User: A phenylalanine near the tip of the target's tail lies among binder side chains. What does the rest of the site look like? The target is a YubB ferredoxin-like domain-containing protein from Clostridium.

Target sequence: MGLFLSMSGVIGKNAAEVTNALQEYININEGIIDEVQPVNEAFDLCVIGENEKNTTIVYPNDFFEWEETSEYLSKALNTSVFSFHIHDGDFWMYNFYNCGESKDKFNPIPDYWENLPEEEIEKWKGNPQIICKFIKDISFNDIENYYKFWGKDNVKNKKAYEEDEFSFGNDWQVIDFMDKLNIIYPFEQENGFPIGKTYKITLKDKFQEFKEKLYESISKIKFD

Starting minibinder, 89 residues: GLTLAEILNKIEAASNARLAVMREKAKKYKGPLDDFVDDLLDQLLEALDEVMEANKDKVSKALQFMVKVIGRAIIEEGVEQFKQRERNA

Predicted starting complex, target first:
Amino acid sequence: MGLFLSMSGVIGKNAAEVTNALQEYININEGIIDEVQPVNEAFDLCVIGENEKNTTIVYPNDFFEWEETSEYLSKALNTSVFSFHIHDGDFWMYNFYNCGESKDKFNPIPDYWENLPEEEIEKWKGNPQIICKFIKDISFNDIENYYKFWGKDNVKNKKAYEEDEFSFGNDWQVIDFMDKLNIIYPFEQENGFPIGKTYKITLKDKFQEFKEKLYESISKIKFD
Amino acid sequence: GLTLAEILNKIEAASNARLAVMREKAKKYKGPLDDFVDDLLDQLLEALDEVMEANKDKVSKALQFMVKVIGRAIIEEGVEQFKQRERNA
């Protein structure tokens, strides 16, 4: 199984503001978030890092609410938020929220999970004009080339921009996309060490709750 | 869209409906344990699949994938534990 990675890219807010809003979300969901020592390869930890403009949350691998949380943050912080996802090391995608509303979405392989009619595929093509409407200090020309379907647009082994590190077909292309938007990927390039602060999120494990209830119900089956 | 909690609650409700039927069936069951266990597994996996299909346009495909993979593993483990318990009784 390849890499699963989920992030929120929060526009125009600093790490303190974003952490406070995430704390509110975690509290609403009866959880706890605690700052811990940064650790390399801590897949079960949360990293929050900022640059001068924007803040990124990198979610732990057992945090499945990355889209719900991104939508919440966009409303709570009254700003735009990307929900980035790398799926099984095969591709990246985003949902884009502004003030609690979905405004755009992009997936280069929308029929990855199942066959889709052409009209459903087209809903995932993304719209760089929408992104530029809500993020004022970027150029349309700096992001428009990312918006390709990998199976249809004959882009294999090509880069969206000459200076990019990753080509089409590579899940890590999302890092080049984030860079064009001045959205930090909060890890040092050479060693992967977190940039910013590291947190442990303790939530009610919703799968564990489901499991416990299911197993209790199964246990009530009795033969005579 | 539905949250993770909401979709899992729907799967729980559907599972409980199937389990109620299986509990009544068990009271009169005289056949091989393995056949009952196979039926139990099929019923619970069908409950999962039915909820996911019925709500597929309300849950992102990435989350659907995770719920199906993890939910299936939870169901399979629970049915296997039931089987071992009944073999050891």

Reply: That residue, Phe223, follows a target helix presenting Phe207, Phe210, Tyr215 and Ile218. The binder's three helices cover this stretch, and the start of helix 3 meets a patch including target Phe4, Trp66 and Trp113. All structures and outcomes here are computed predictions, with no binding measurements behind them.

User: With the start as the working design, what does Ala26→Val/Leu63→Arg do?

Reply: Binder Ala26, in helix 1, rests against target Phe223, while Leu63, in helix 3, grazes target Phe64. The pair underperforms in silico and is dropped. Val26 adds target Ile221, and Arg63 forms salt bridges with target Glu67 and Glu68 and a hydrogen bond to the Phe64 backbone. Packing lost elsewhere, on target Trp66, Ile221 and Phe223, may outweigh these gains.

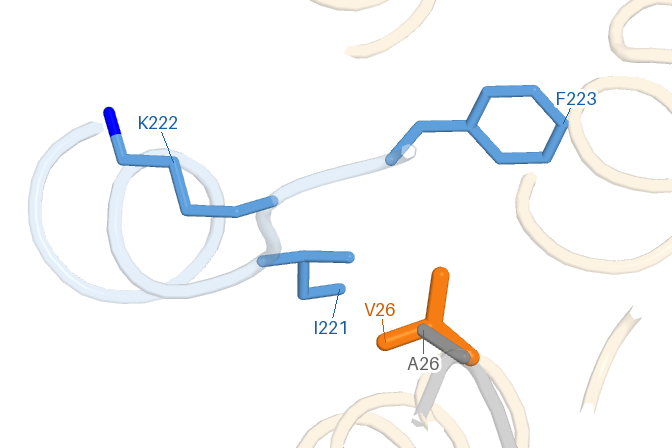
Ala26→Val, with the old side chain gray, the new one orange and target Ile221, Lys222 and Phe223 blue. In every panel, a dashed line is a polar contact in that particular model; the text goes by what most predictions agree on, which may be fewer bonds.

User: What about Met66→Phe/Arg85→Lys?

Reply: Both sit in binder helix 3. Met66 touches target Phe4 and Phe64; Arg85 hydrogen-bonds to the target backbone at Ser219 and Ile221, near the like-charged Lys222. This variant is superior by the score and becomes the working design. Phe66 keeps both partners and adds target Trp66, while Lys85 makes no lasting contact. A ring probably suits this aromatic cluster, though the trial cannot separate the two replacements.

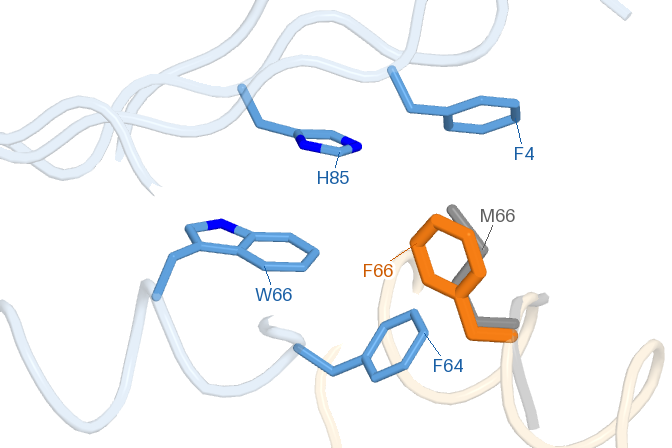
Met66→Phe beside target Phe4, Phe64, Trp66 and His85.

User: And Leu63→Asp/Phe65→Ser?

Reply: In binder helix 3, Leu63 brushes target Phe64, and Phe65 lies against target Phe4, His87 and Trp113. The result is predicted to bind far worse and is discarded. Neither new residue holds a contact, and binder Leu4 loses target Phe64. Small polar groups likely serve this aromatic surface poorly, but either replacement could be responsible.

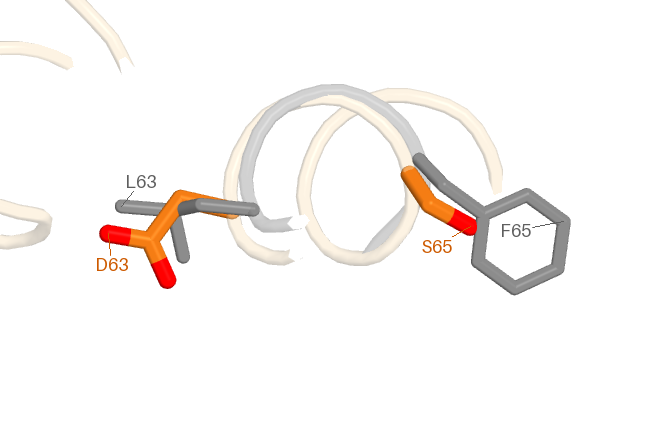
Phe65→Ser/Leu63→Asp, with the old binder laid onto the new pose and no target residue close enough to draw.

User: How does Met22→Phe fare?

Reply: Binder Met22, in helix 1, only skims target Ile221. The score is about level, so the working design stands. The ring also just skims Ile221, and binder Leu44 loses target Ile218. The position seems too peripheral for extra bulk to help.

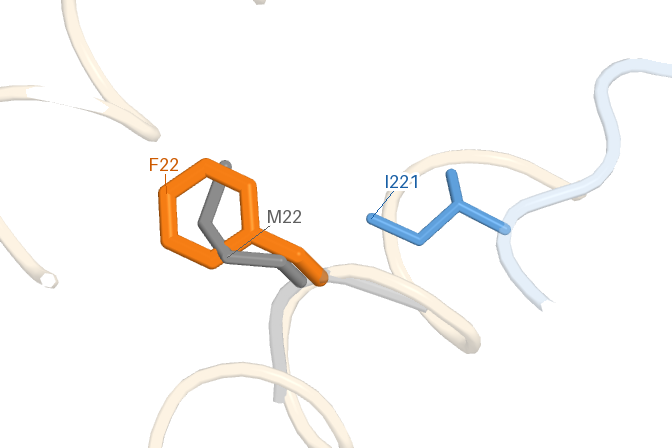
Met22→Phe near target Ile221.

User: What happens with Phe82→Trp?

Reply: Binder Phe82, in helix 3, nestles against target Ile218, Ile221 and Phe223. Predicted binding is much the same, and phenylalanine stays. Tryptophan retains those partners and hydrogen-bonds to the Ile221 backbone, perhaps merely replacing a bond to water.

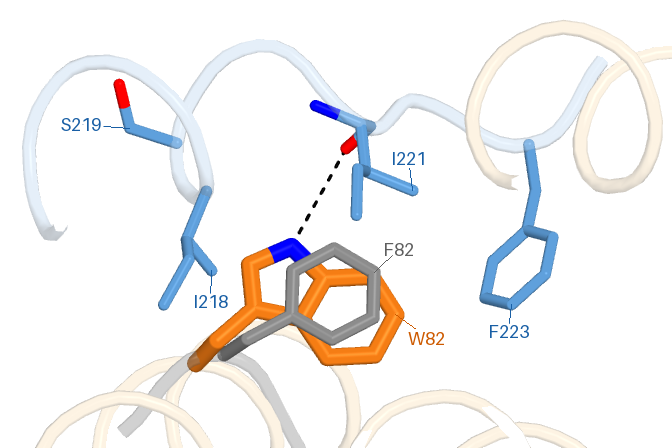
Phe82→Trp with target Ile218, Ser219, Ile221 and Phe223.

User: What comes of Ala62→Met/Gly78→Trp?

Reply: In binder helix 3, Ala62 touches target Trp66, and the Gly78 backbone hydrogen-bonds to target Tyr215. The pair is far inferior by the score and is set aside. Yet Met62 adds target His85, His87, Met93 and Trp113, and Trp78 contacts target Lys211, Leu214 and Tyr215. Meanwhile binder Leu4 loses target Phe64, and binder Ile74 loses its hydrogen bond to Tyr215. One or both bulky residues may push the binder out of place.

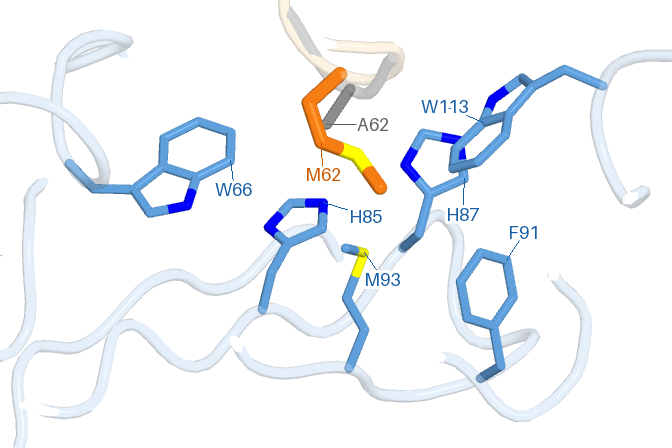
Ala62→Met among target Trp66, His85, His87, Phe91, Met93 and Trp113.

User: And Ala62→Pro?

Reply: This replaces the same binder alanine beside target Trp66. It outperforms the working design in silico and is carried forward. Proline keeps Trp66 and reaches target His85, Met93 and Trp113. Its compact ring plausibly fills the hollow, and the first turn of a helix readily accommodates proline's constrained backbone.

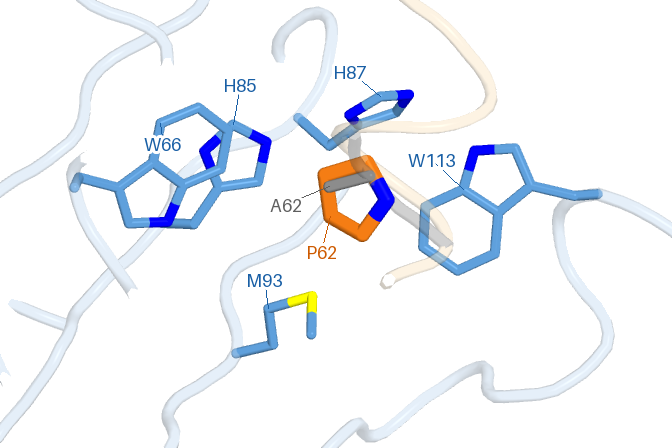
Ala62→Pro among target Trp66, His85, His87, Met93 and Trp113.

User: What does Thr3→Met/Phe65→Ala do?

Reply: Binder Thr3, in the opening loop, lightly touches target Glu68, and binder Phe65 meets target Phe4, His87 and Trp113. The variant is predicted to bind worse and is not kept. Met3 settles against Glu68, but Ala65 hardly reaches His87 and Trp113. Loss of the ring is the likelier cause, although it is not isolated.

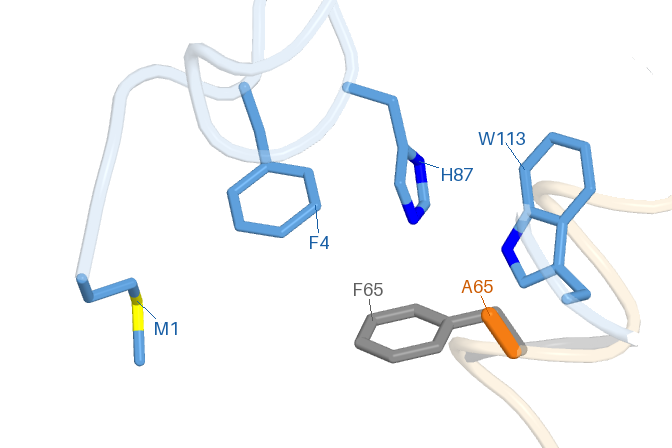
Phe65→Ala facing target Met1, Phe4, His87 and Trp113.

User: How about Leu4→Phe?

Reply: Binder Leu4, in helix 1, contacts target Phe64, Lys206 and Phe207. The two designs perform alike in silico, so leucine remains. The ring keeps those neighbours and adds target Glu65, suggesting that leucine already supplies the useful hydrophobic contact.

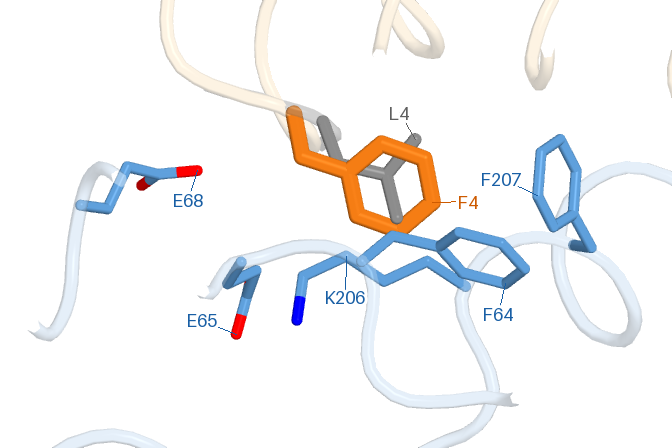
Binder Leu4→Phe with target Phe64, Glu65, Glu68, Lys206 and Phe207.

User: And Asn16→Ser/Phe82→Leu?

Reply: Binder Asn16, in helix 1, hydrogen-bonds to target Ser217, and binder Phe82 touches target Ile218, Ile221 and Phe223. The score hardly moves, and neither replacement is adopted. Ser16 loses the bond, Leu82 holds only the isoleucines, and binder Glu12 loses its salt bridge to target Lys213. The missing interactions appear dispensable here.

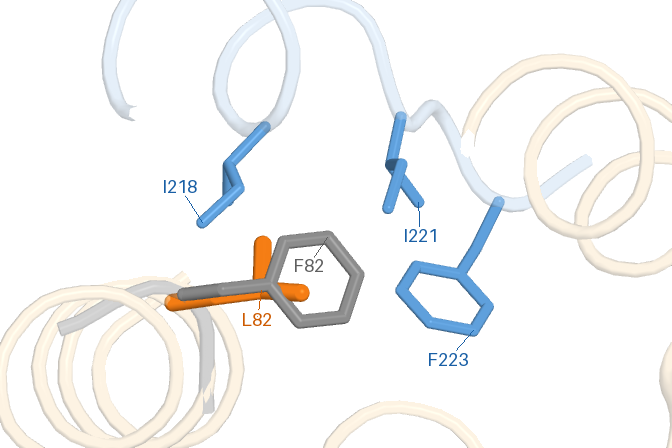
Phe82→Leu beside target Ile218, Ile221 and Phe223.

User: What does Phe82→Trp do now that the binder has Pro62?

Reply: Phe82 still lies against target Ile218, Ile221 and Phe223. Again predicted binding is about equal, leaving the working design unchanged. Tryptophan preserves the packing and bonds to the Ile221 backbone as before. Covering the isoleucines may be enough at this position.

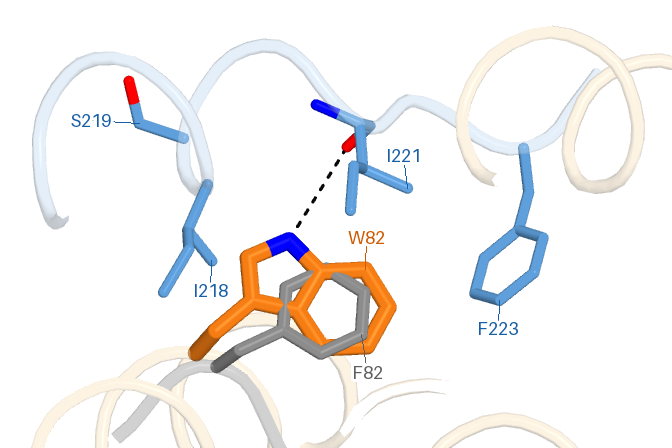
Phe82→Trp alongside target Ile218, Ser219, Ile221 and Phe223.

User: What about Arg23→Phe?

Reply: Binder Arg23, in helix 1, leans on target Lys220 and Ile221. The trial is roughly a tie in silico, and arginine stays. Phenylalanine touches the same residues, so its ring presumably stands in for arginine's hydrocarbon stem.

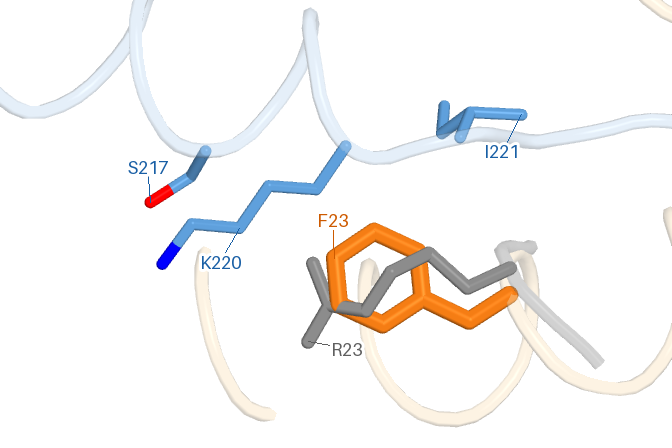
Arg23→Phe near target Ser217, Lys220 and Ile221.

User: How does Glu77→Trp fare?

Reply: Binder Glu77, in helix 3, forms a salt bridge with target Lys211 and touches target Tyr215. The replacement is comparable by the score and is not retained. Tryptophan lies against both without the bridge. Binder Ile75 and Gln81 gain target contacts, while binder Ile74 loses Tyr215, so gains and losses may cancel.

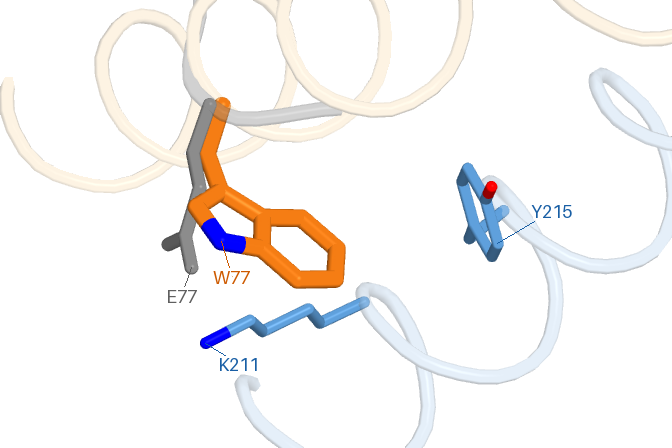
Glu77→Trp with target Lys211 and Tyr215.

User: And Pro62→Leu?

Reply: Binder Pro62 sits among target Trp66, His85, Met93 and Trp113. Leucine underperforms in silico by a wide margin, so proline stays. The partners are identical, so the contacts do not explain the drop. Leucine may be too large for a space that accepts alanine and proline, or the helix may miss proline's rigidity.

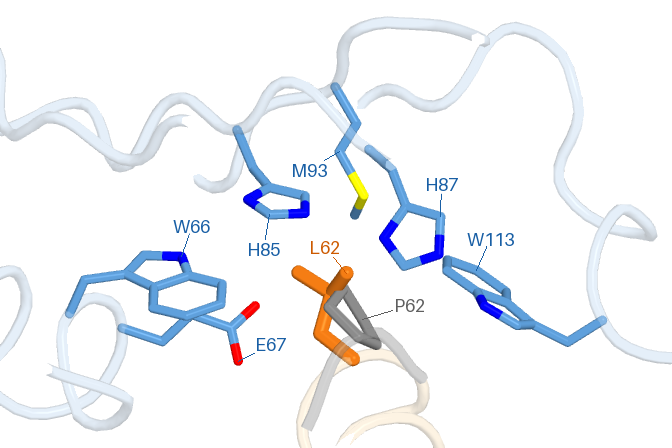
Pro62→Leu among target Trp66, Glu67, His85, His87, Met93 and Trp113.

User: What happens with Glu12→Thr/Leu33→Phe?

Reply: Binder Glu12, in helix 1, touches target Phe210 and pairs with the charge of target Lys213; binder Leu33, in helix 2, meets target Phe223. Little changes in predicted binding, and the working design holds. Thr12 keeps only packing against Lys213, while Phe33 still meets Phe223. The salt bridge seems to matter little, unless the replacements offset each other.

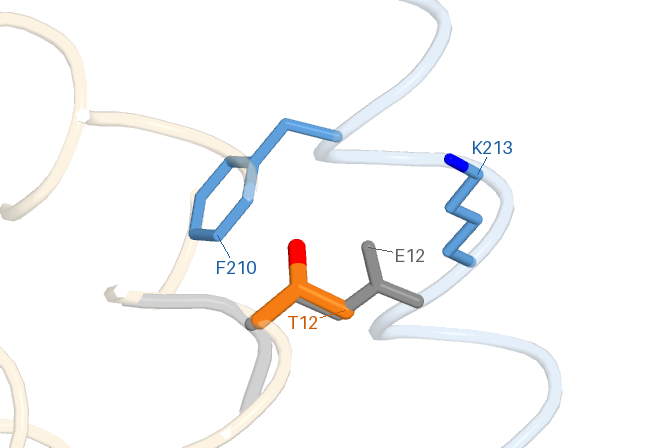
Glu12→Thr beside target Phe210 and Lys213.

User: What about Glu12→Gln/Gln81→Tyr?

Reply: Binder Glu12 has those same partners, and Gln81, in binder helix 3, grazes target Tyr215. The variant is on a par by the score and is not taken up. Gln12 touches target Phe210 and Lys213 without the salt bridge, and Tyr81 finds no stable partner. This again suggests that position 12 needs no charge.

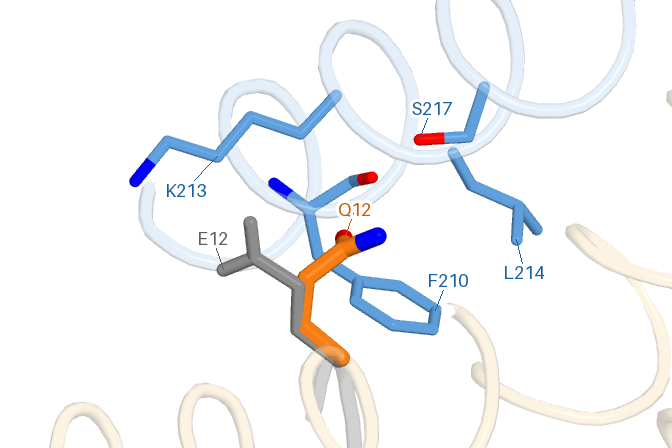
Glu12→Gln with target Phe210, Lys213, Leu214 and Ser217.

User: Which design ranks best overall?

Reply: The working design carrying Ala62→Pro/Met66→Phe/Arg85→Lys. It is predicted to bind far better than the start, and its interface is modelled with confidence.

Final sequence: GLTLAEILNKIEAASNARLAVMREKAKKYKGPLDDFVDDLLDQLLEALDEVMEANKDKVSKPLQFFVKVIGRAIIEEGVEQFKQKERNA

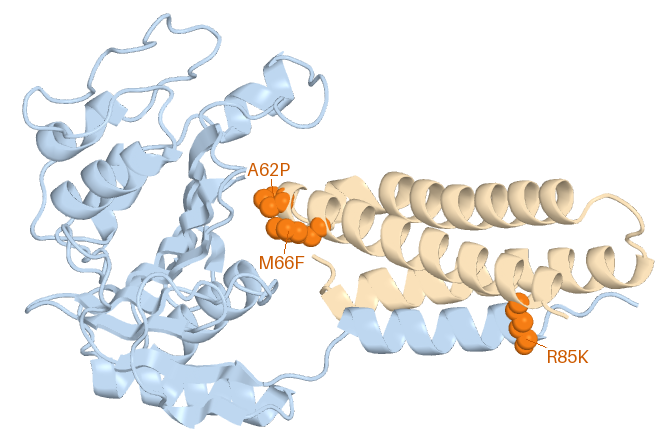
The final complex, with the target pale blue, the binder pale orange and side chains that differ from the start as orange spheres.

User: So what does this target want from a binder?

Reply: The predictions favor a close fit at the start of binder helix 3. The clearest preference is for compact proline at 62, against target Trp66, His85, Met93 and Trp113. Phenylalanines at 65 and 66 also appear to suit the aromatic patch, though that evidence comes from paired replacements. Hydrophobic binder residues carry much of the remaining interface: Leu4, Leu8, Ile11, Leu19, Ile70 and Ile74 along the target helix, and Leu33, Phe36 and Phe82 at its tail. Binder positions 4, 33 and 82 accept other sizeable hydrophobic side chains, and the charges at 12, 23 and 77 look optional.

The predictions argue against leucine at binder position 62 and, less certainly, against methionine there, small residues at 65, charge at 63, valine at 26 and tryptophan at 78. They favor side chains that fit the available space over those that simply touch more of the target.